# Fitting a minibinder to a fatty acyl-CoA reductase

This site on a fatty acyl-CoA reductase from flowering plants (Mesangiospermae) posed a mixed chemical problem. Its helices, strands and loops presented nonpolar side chains alongside charged groups and backbone amides. A binder had to shield the former from water without leaving the latter short of partners.

Nothing was measured in a lab: all structures were predicted, and each effect was judged from the computed interface.

Target sequence, possibly a single domain: MELGSVIQVLENKTILVTGATGFLAKIFVEKILRVQPNVKKLYLLVRAADAKSASQRLQNEVIAKDLYRVLREKLGANWNSFISEKVTSVPGDITLENLGVKDSNLVEEMWREVNIVVNVAATTNFDDRYDVH

Starting minibinder, 67 residues: DDYPEITIIIGGRYATVRIRGDTIEAEFRTRESPLPGLRPPSSEEAREELLREALAFAIEVARDYLQ

Each variant was built on the current lead, initially the starting design. Position numbers in the changes refer to the binder.

## 1. Positions 50 and 53

The first variant changed L to I at position 50 and E to A at position 53, in the binder's helix. L50 had touched target V9, K13 and I116, and E53 had touched target V9. Against the target, the variant was predicted to perform on par with the starting design, which remained the lead.

I50 kept the same partners and A53 added target V6, while the binder's loop lost contacts with target R112 and V114. Gains and losses may have cancelled.

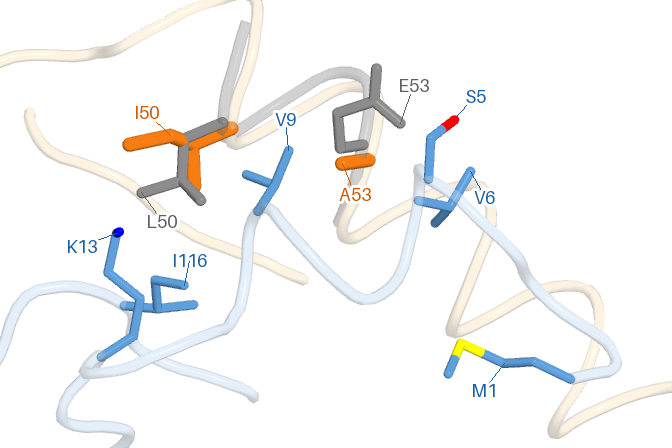
L to I at position 50 and E to A at position 53, with old side chains gray, new ones orange, and target residues including V6, V9, K13 and I116 blue. These views use one predicted model apiece and draw its polar contacts as dashes; the discussion ignores those that don't recur across predictions.

## 2. Positions 8, 38 and 55

The changes were I to V at position 8, L to F at position 38 and L to Q at position 55. Strand residue I8 had rested on target V118, and loop residue L38 on target W111 and V114; helix residue L55 had no steady partner. The prediction marked the set as affinity-enhancing, and it became the current lead.

F38 kept both partners and also reached target L16 and V117. V8 only grazed the target, and Q55 stayed unengaged. The larger ring plausibly filled a nonpolar hollow, though its contribution was not isolated.

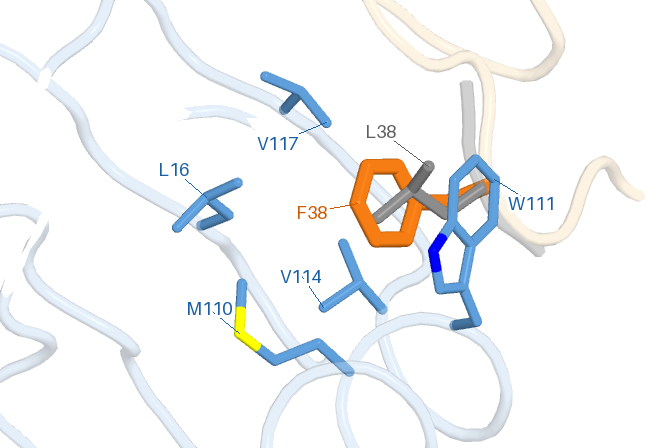
L to F at position 38, with target L16, W111, V114 and V117.

## 3. Positions 38, 53 and 65

This variant changed F to Y at position 38, E to R at position 53 and Y to F at position 65. F38 had occupied the hollow by target W111. E53 had touched target V9 and hydrogen-bonded to target S5, and Y65, late in the helix, had covered target F23, L24 and I27. Introducing the three gave a decline in predicted binding.

The pose shifted. Y38 lost target L16 and V114, R53 traded the hydrogen bond for contact with target M1, and F65 kept its partners. The rearrangement could not be traced to one change.

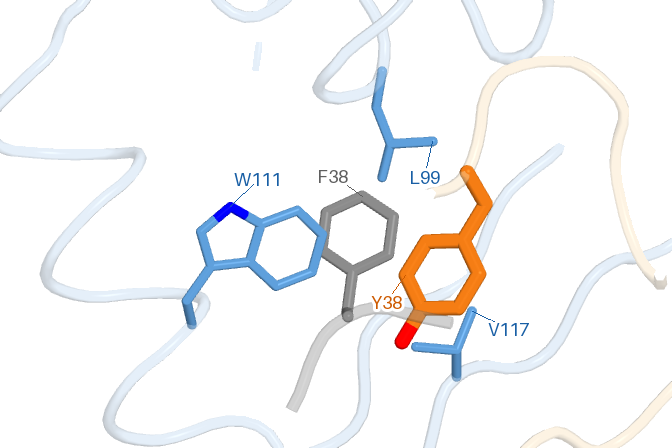
F to Y at position 38 near target L99, W111 and V117, with the old binder overlaid on the new pose.

## 4. Positions 9 and 57

Two changes were made: I to F at position 9 and F to M at position 57. I9 had met target V117 through both backbone and side chain, while helix residue F57 had sat among target V6, L10, F28, K31, I32 and V35. The computed outcome for binding was a decline.

F9 preserved the strand contacts. M57 reached target Q36 but retained only K31 and I32 of the former partners. A flexible thioether probably filled this pocket less well than a ring, although F9 may have contributed.

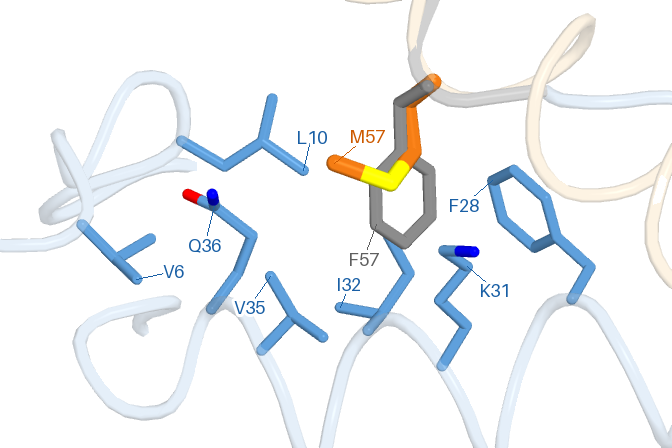
F to M at position 57, with target L10, F28, K31, I32 and Q36.

## 5. Positions 33, 34 and 64

The changes were S to N at position 33, P to V at position 34 and D to N at position 64. The two loop residues had made no lasting target contact; helix residue D64 had formed a salt bridge with target K31. The predicted consequence for complex formation was a loss.

N64 still hydrogen-bonded to target K31, but without a complementary charge. That was a likely cost, and removing proline may also have loosened the loop.

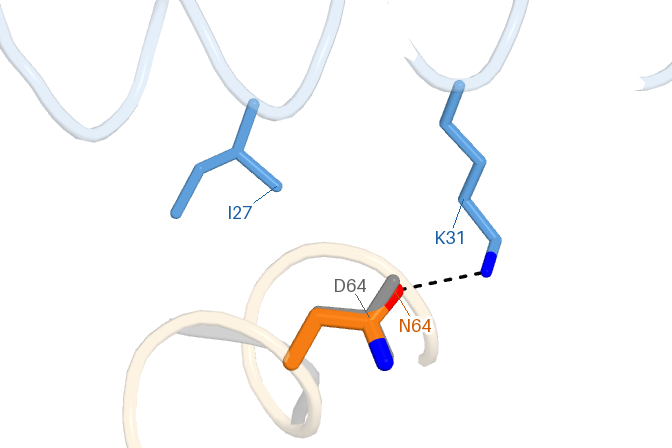
D to N at position 64, with target I27 and K31.

## 6. Positions 9 and 65

This variant changed I to Y at position 9 and Y to I at position 65. I9 had paired with target V117, and Y65 had lain over target F23, L24 and I27. Against the target, it was predicted to perform worse than the current lead.

Y9 kept the pairing. I65 held target I27 but exchanged F23 and L24 for F126 and Y130, and binder I19 also lost target L24. Poorer coverage of this target helix was a plausible cause.

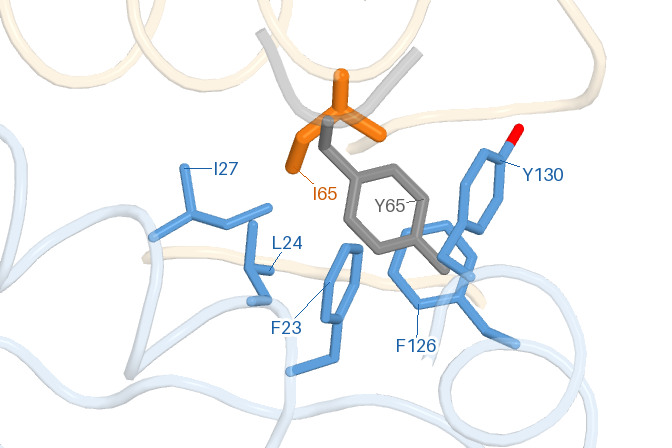
Y to I at position 65, with target F23, L24, I27, F126 and Y130.

## 7. Positions 5, 50 and 61

The changes were E to P at position 5, L to I at position 50 and V to I at position 61. E5 had made a backbone hydrogen bond with target A121. L50 had touched target V9, K13 and I116, and helix residue V61 target I27 and F28. The prediction marked the set as strongly affinity-reducing.

The binder shifted, the bond to target A121 vanished and I50 barely reached the target, although I61 added target K31. Proline lacks an amide hydrogen and suits strands poorly, making it the likeliest cause.

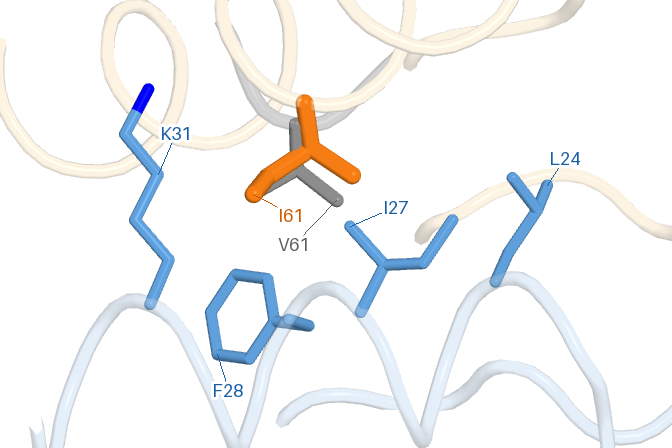
V to I at position 61, with target I27, F28 and K31.

## 8. Positions 10, 19 and 53

This variant changed I to L at position 10, I to E at position 19 and E to D at position 53. I10 had touched target I116; I19, on the second strand, target L24; and E53, target S5 and V9. Introducing them brought a large decline in predicted binding.

No reliable pose emerged, so new contacts could not be read. A carboxylate at the previously nonpolar position 19 was one plausible cause.

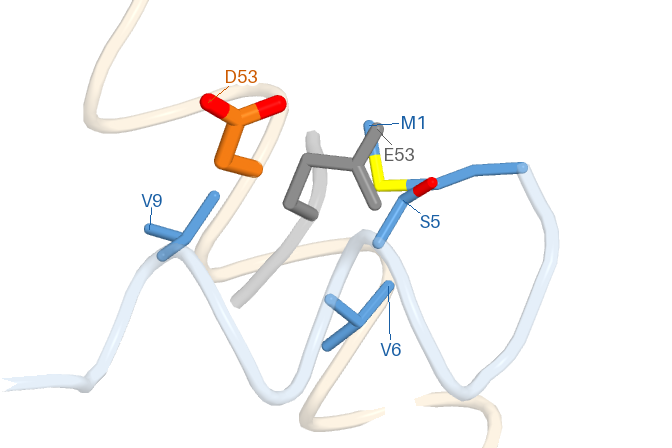
E to D at position 53, with target M1, S5, V6 and V9.

## 9. Positions 49 and 53

The helix received two changes: E to R at position 49 and E to A at position 53. E49 had lacked a steady partner, while E53 had met target S5 and V9. The computed outcome for binding was an improvement, and the variant became the current lead.

A53 nestled against target M1, V6 and V9, and R49 only brushed target M1. A methyl group may have suited this patch better than a carboxylate. However, A53 had brought no net gain alongside I50 in variant 1, so the background or the charge at position 49 could have mattered.

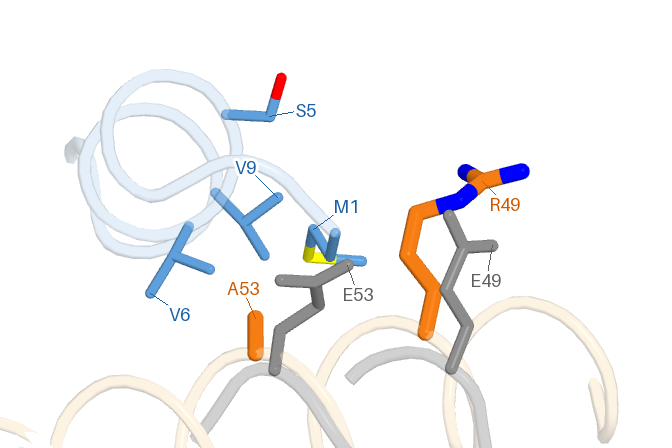
E to A at position 53 and E to R at position 49, with target M1, S5, V6 and V9.

## 10. Positions 39, 61 and 65

The changes were R to W at position 39, V to K at position 61 and Y to M at position 65. The backbone of loop residue R39 had bonded to target V114. V61 had touched target I27 and F28, and Y65 target F23, L24 and I27. The predicted consequence for complex formation was a large loss.

The binder could not be placed with confidence. Burying lysine against a nonpolar helix face would probably be costly, but the three effects were inseparable.

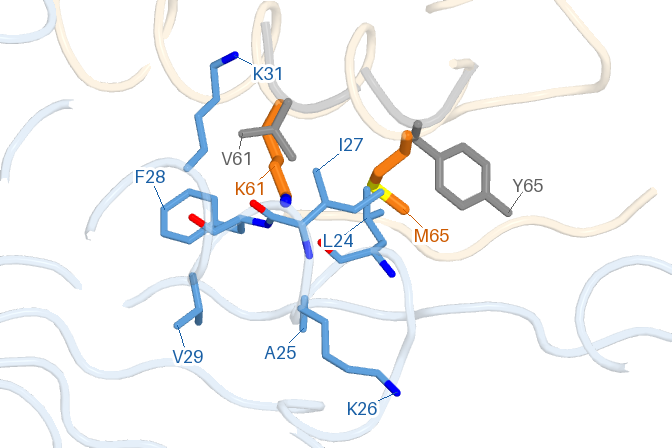
V to K at position 61 and Y to M at position 65, overlaid on the earlier pose near target L24, I27, F28 and K31.

## 11. Positions 9, 10, 39 and 50

This variant changed I to A at position 9, I to V at position 10, R to K at position 39 and L to T at position 50. Their target partners had been, respectively, V117, I116, V114, and K13 with I116. Against the target, it was predicted to perform better than the current lead, which it replaced.

A9 kept its backbone bond, and V10 and T50 both touched target I116. K39 formed backbone bonds with target W111 and V114 and lay against R112 and E113. Binder I6, V8 and L35 gained contacts along the target strand. Smaller side chains may together have allowed closer seating.

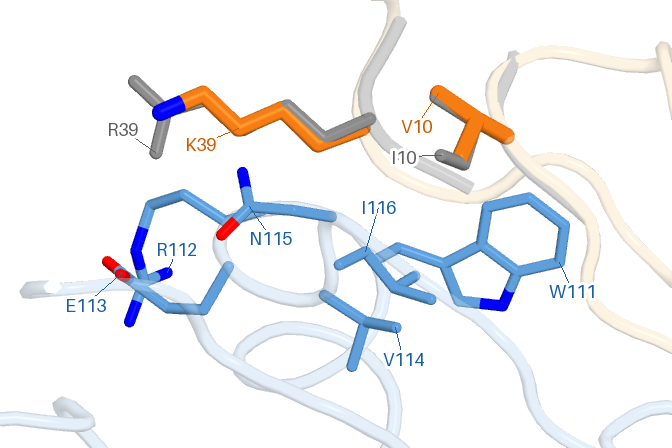
R to K at position 39 and I to V at position 10, with target W111 through I116.

## 12. Positions 38, 39 and 50

The changes were F to P at position 38, K to R at position 39 and T to A at position 50. F38 had by now reached target L16, L99, M110, W111, V114 and V117. K39 had held target W111 through V114, and T50 had touched target I116. The prediction marked the set as affinity-reducing.

P38 retained only target V114, R39 had no steady partner, and A50 merely grazed target V9. Arginine had bonded to the target in earlier leads, so proline probably disturbed the loop as well as vacating the hollow.

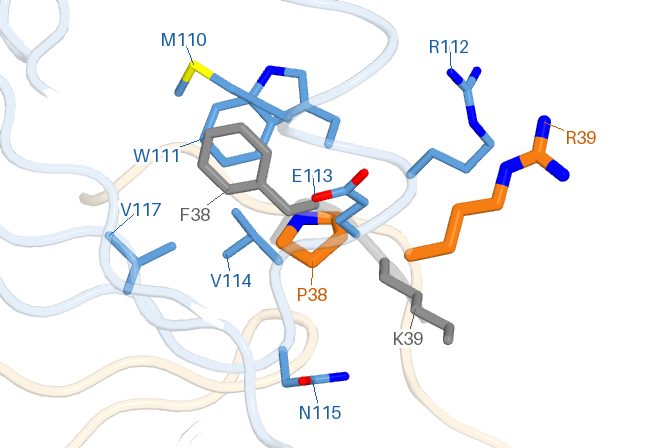
F to P at position 38 and K to R at position 39, with target M110, W111, V114 and V117.

## 13. Positions 5, 35 and 56

This variant changed E to Q at position 5, L to Y at position 35 and A to F at position 56. E5 had paired with target A121, loop residue L35 had touched target V117 and N119, and helix residue A56 target V6. Introducing them gave no clear shift in predicted binding, and the current lead stayed.

Q5 kept the backbone bond and added target T123. Y35 added target I94 and a hydrogen bond to N119, while F56 added target M1 and L3. The contacts did not explain the lack of benefit.

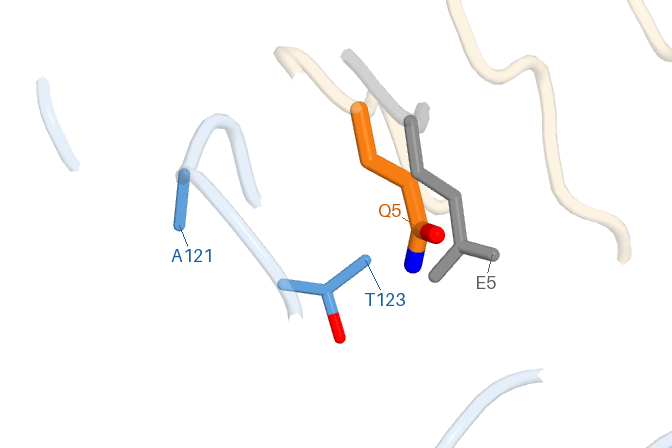
E to Q at position 5, with target A121 and T123.

## 14. Positions 3, 38 and 57

Three changes were made: Y to N at position 3, F to N at position 38 and F to W at position 57. Y3, just before the strand, had made a backbone bond with target T123. F38 had filled the hollow by target W111, and F57 the pocket by target F28. The computed outcome for binding was a decline.

N3 lost its bond. N38 hydrogen-bonded to the target backbone at V114 and N115 but gave up most nonpolar contacts, and binder K39 loosened. W57 kept the pocket contacts and added target V6, suggesting that the cost lay in the asparagines.

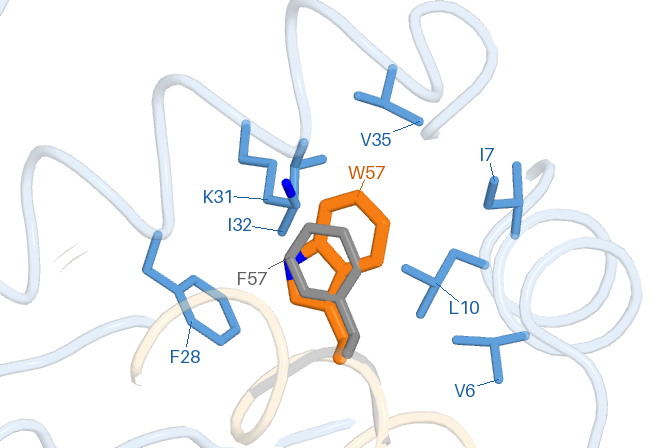
F to W at position 57, with target V6, L10, F28, K31, I32 and V35.

## 15. Positions 57 and 61

The changes were F to L at position 57 and V to F at position 61. F57 had touched target L10, F28, K31, I32 and V35, and V61 target I27, F28 and K31. The predicted consequence for complex formation was a loss.

L57 fell short of target I32 and V35. F61 reached target L24, but binder I6 and I19 lost it. Moving the ring one helical turn may have underfilled one spot and crowded another.

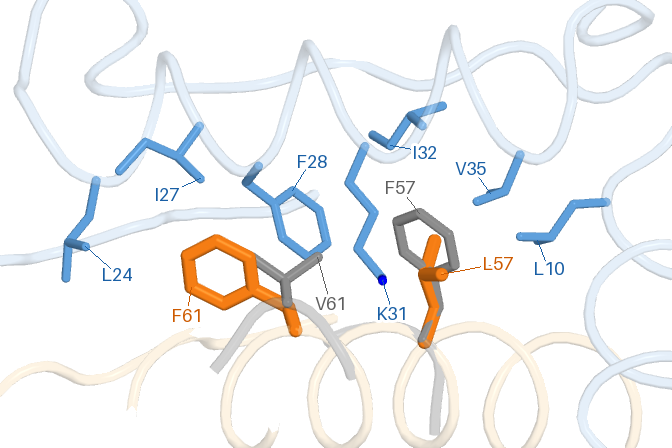
F to L at position 57 and V to F at position 61, with target L24, F28, I32 and V35.

## 16. Positions 38 and 60

This variant changed F to Y at position 38 and E to A at position 60. F38 had sat in the hollow by target W111, while helix residue E60 had only skimmed target L3 and K31. Against the target, it was predicted to perform on par with the current lead, which was retained.

Y38 kept every partner except target L99, and A60 remained peripheral. The hollow apparently accepted either ring here, so the decline in variant 3 may have reflected its other changes or its background.

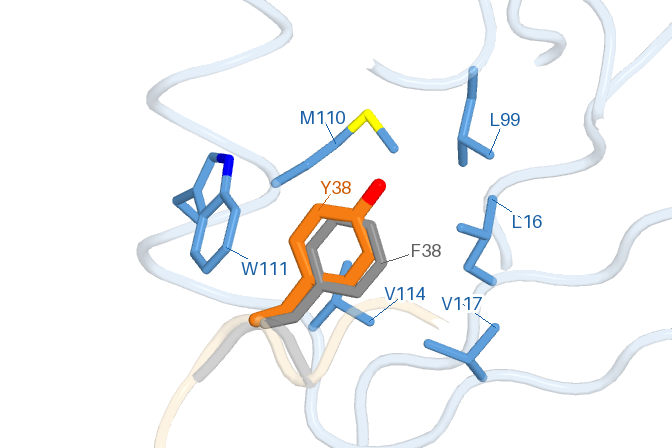
F to Y at position 38, with target L16, L99, M110, W111, V114 and V117.

## 17. Positions 38, 49 and 53

The changes were F to Q at position 38, R to N at position 49 and A to H at position 53. F38 had filled its hollow, R49 had touched target V9, and A53 target V6 and V9. The prediction marked the set as affinity-reducing.

Q38 retained only target V117, and neighbouring K39 lost target W111, R112 and E113. N49 disengaged, while H53 added target M1 and S5. As in variants 12 and 14, removing the ring seemed to weaken the loop's hold.

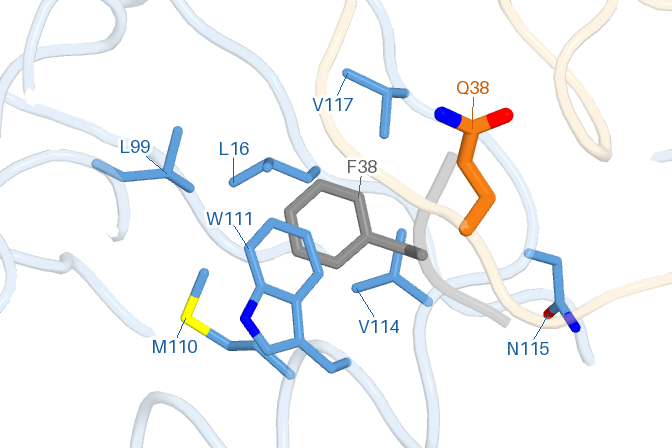
F to Q at position 38, with target L16, W111, V114 and V117.

## 18. Positions 9, 36, 39 and 57

This variant changed A to S at position 9, P to N at position 36, K to Q at position 39 and F to L at position 57. A9 had paired with target V117, and loop residue P36 had touched target I94 and W111. K39 had held target W111 through V114, and F57 had filled the pocket by target F28. Introducing all four produced a large decline in predicted binding.

S9 kept its bond, but N36 disengaged, Q39 retained only the bond to target V114, and L57 lost target L10 and V35. Weakening loop and helix together probably explained the size of the drop.

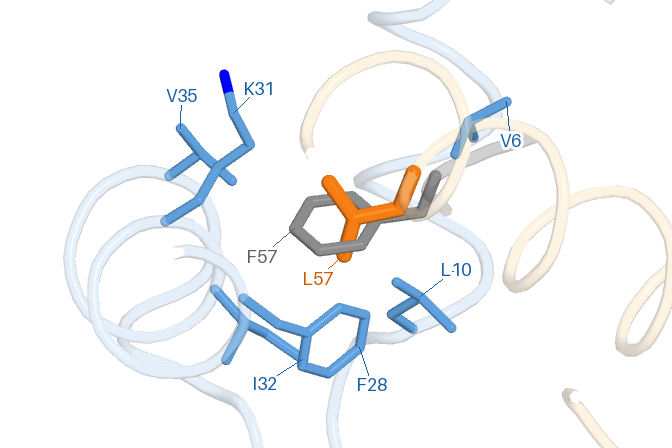
F to L at position 57, with target L10, F28, K31, I32 and V35.

## What this target wants from a binder

The best design was variant 11, predicted to bind far better than the start. It carried V8, F38 and Q55 from variant 2, R49 and A53 from variant 9, and its own A9, V10, K39 and T50.

Final sequence: DDYPEITVAVGGRYATVRIRGDTIEAEFRTRESPLPGFKPPSSEEARERTLRAAQAFAIEVARDYLQ

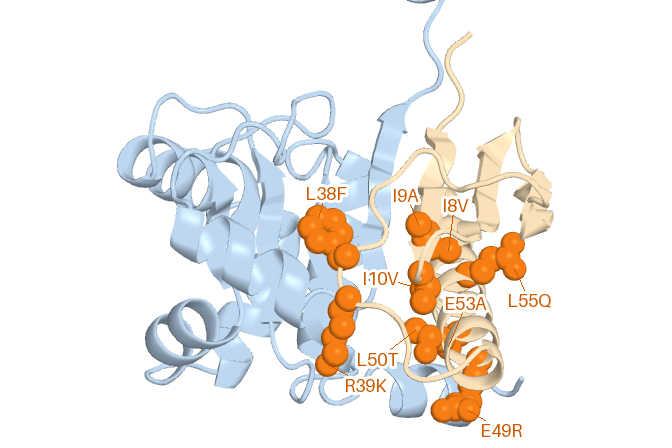
The final complex, with the target pale blue, the binder pale orange, and side chains that differ from the start as orange spheres.

The predictions favored backbone pairing of binder positions 3, 5, 7 and 9 with target T123, A121, N119 and V117. Small side chains at positions 8 to 10 suited this strand, while binder I6 and I19 covered target L24. In the loop, they favored an aromatic ring at position 38 in the hollow by target W111, flanked by binder P36 and K39.

Along the binder's helix, they favored compact residues at positions 50 and 53, phenylalanine at 57, valine at 61, an acid at 64 facing target K31, and tyrosine at 65 over target F23, L24 and I27.

Because changes came in groups, the features to avoid remained inferences: proline in the pairing strand, aromatic bulk at position 9, charge at 19 or 61, and loss of the ring at 38, 57 or 65. Extra contacts around the rim did not by themselves improve predicted binding.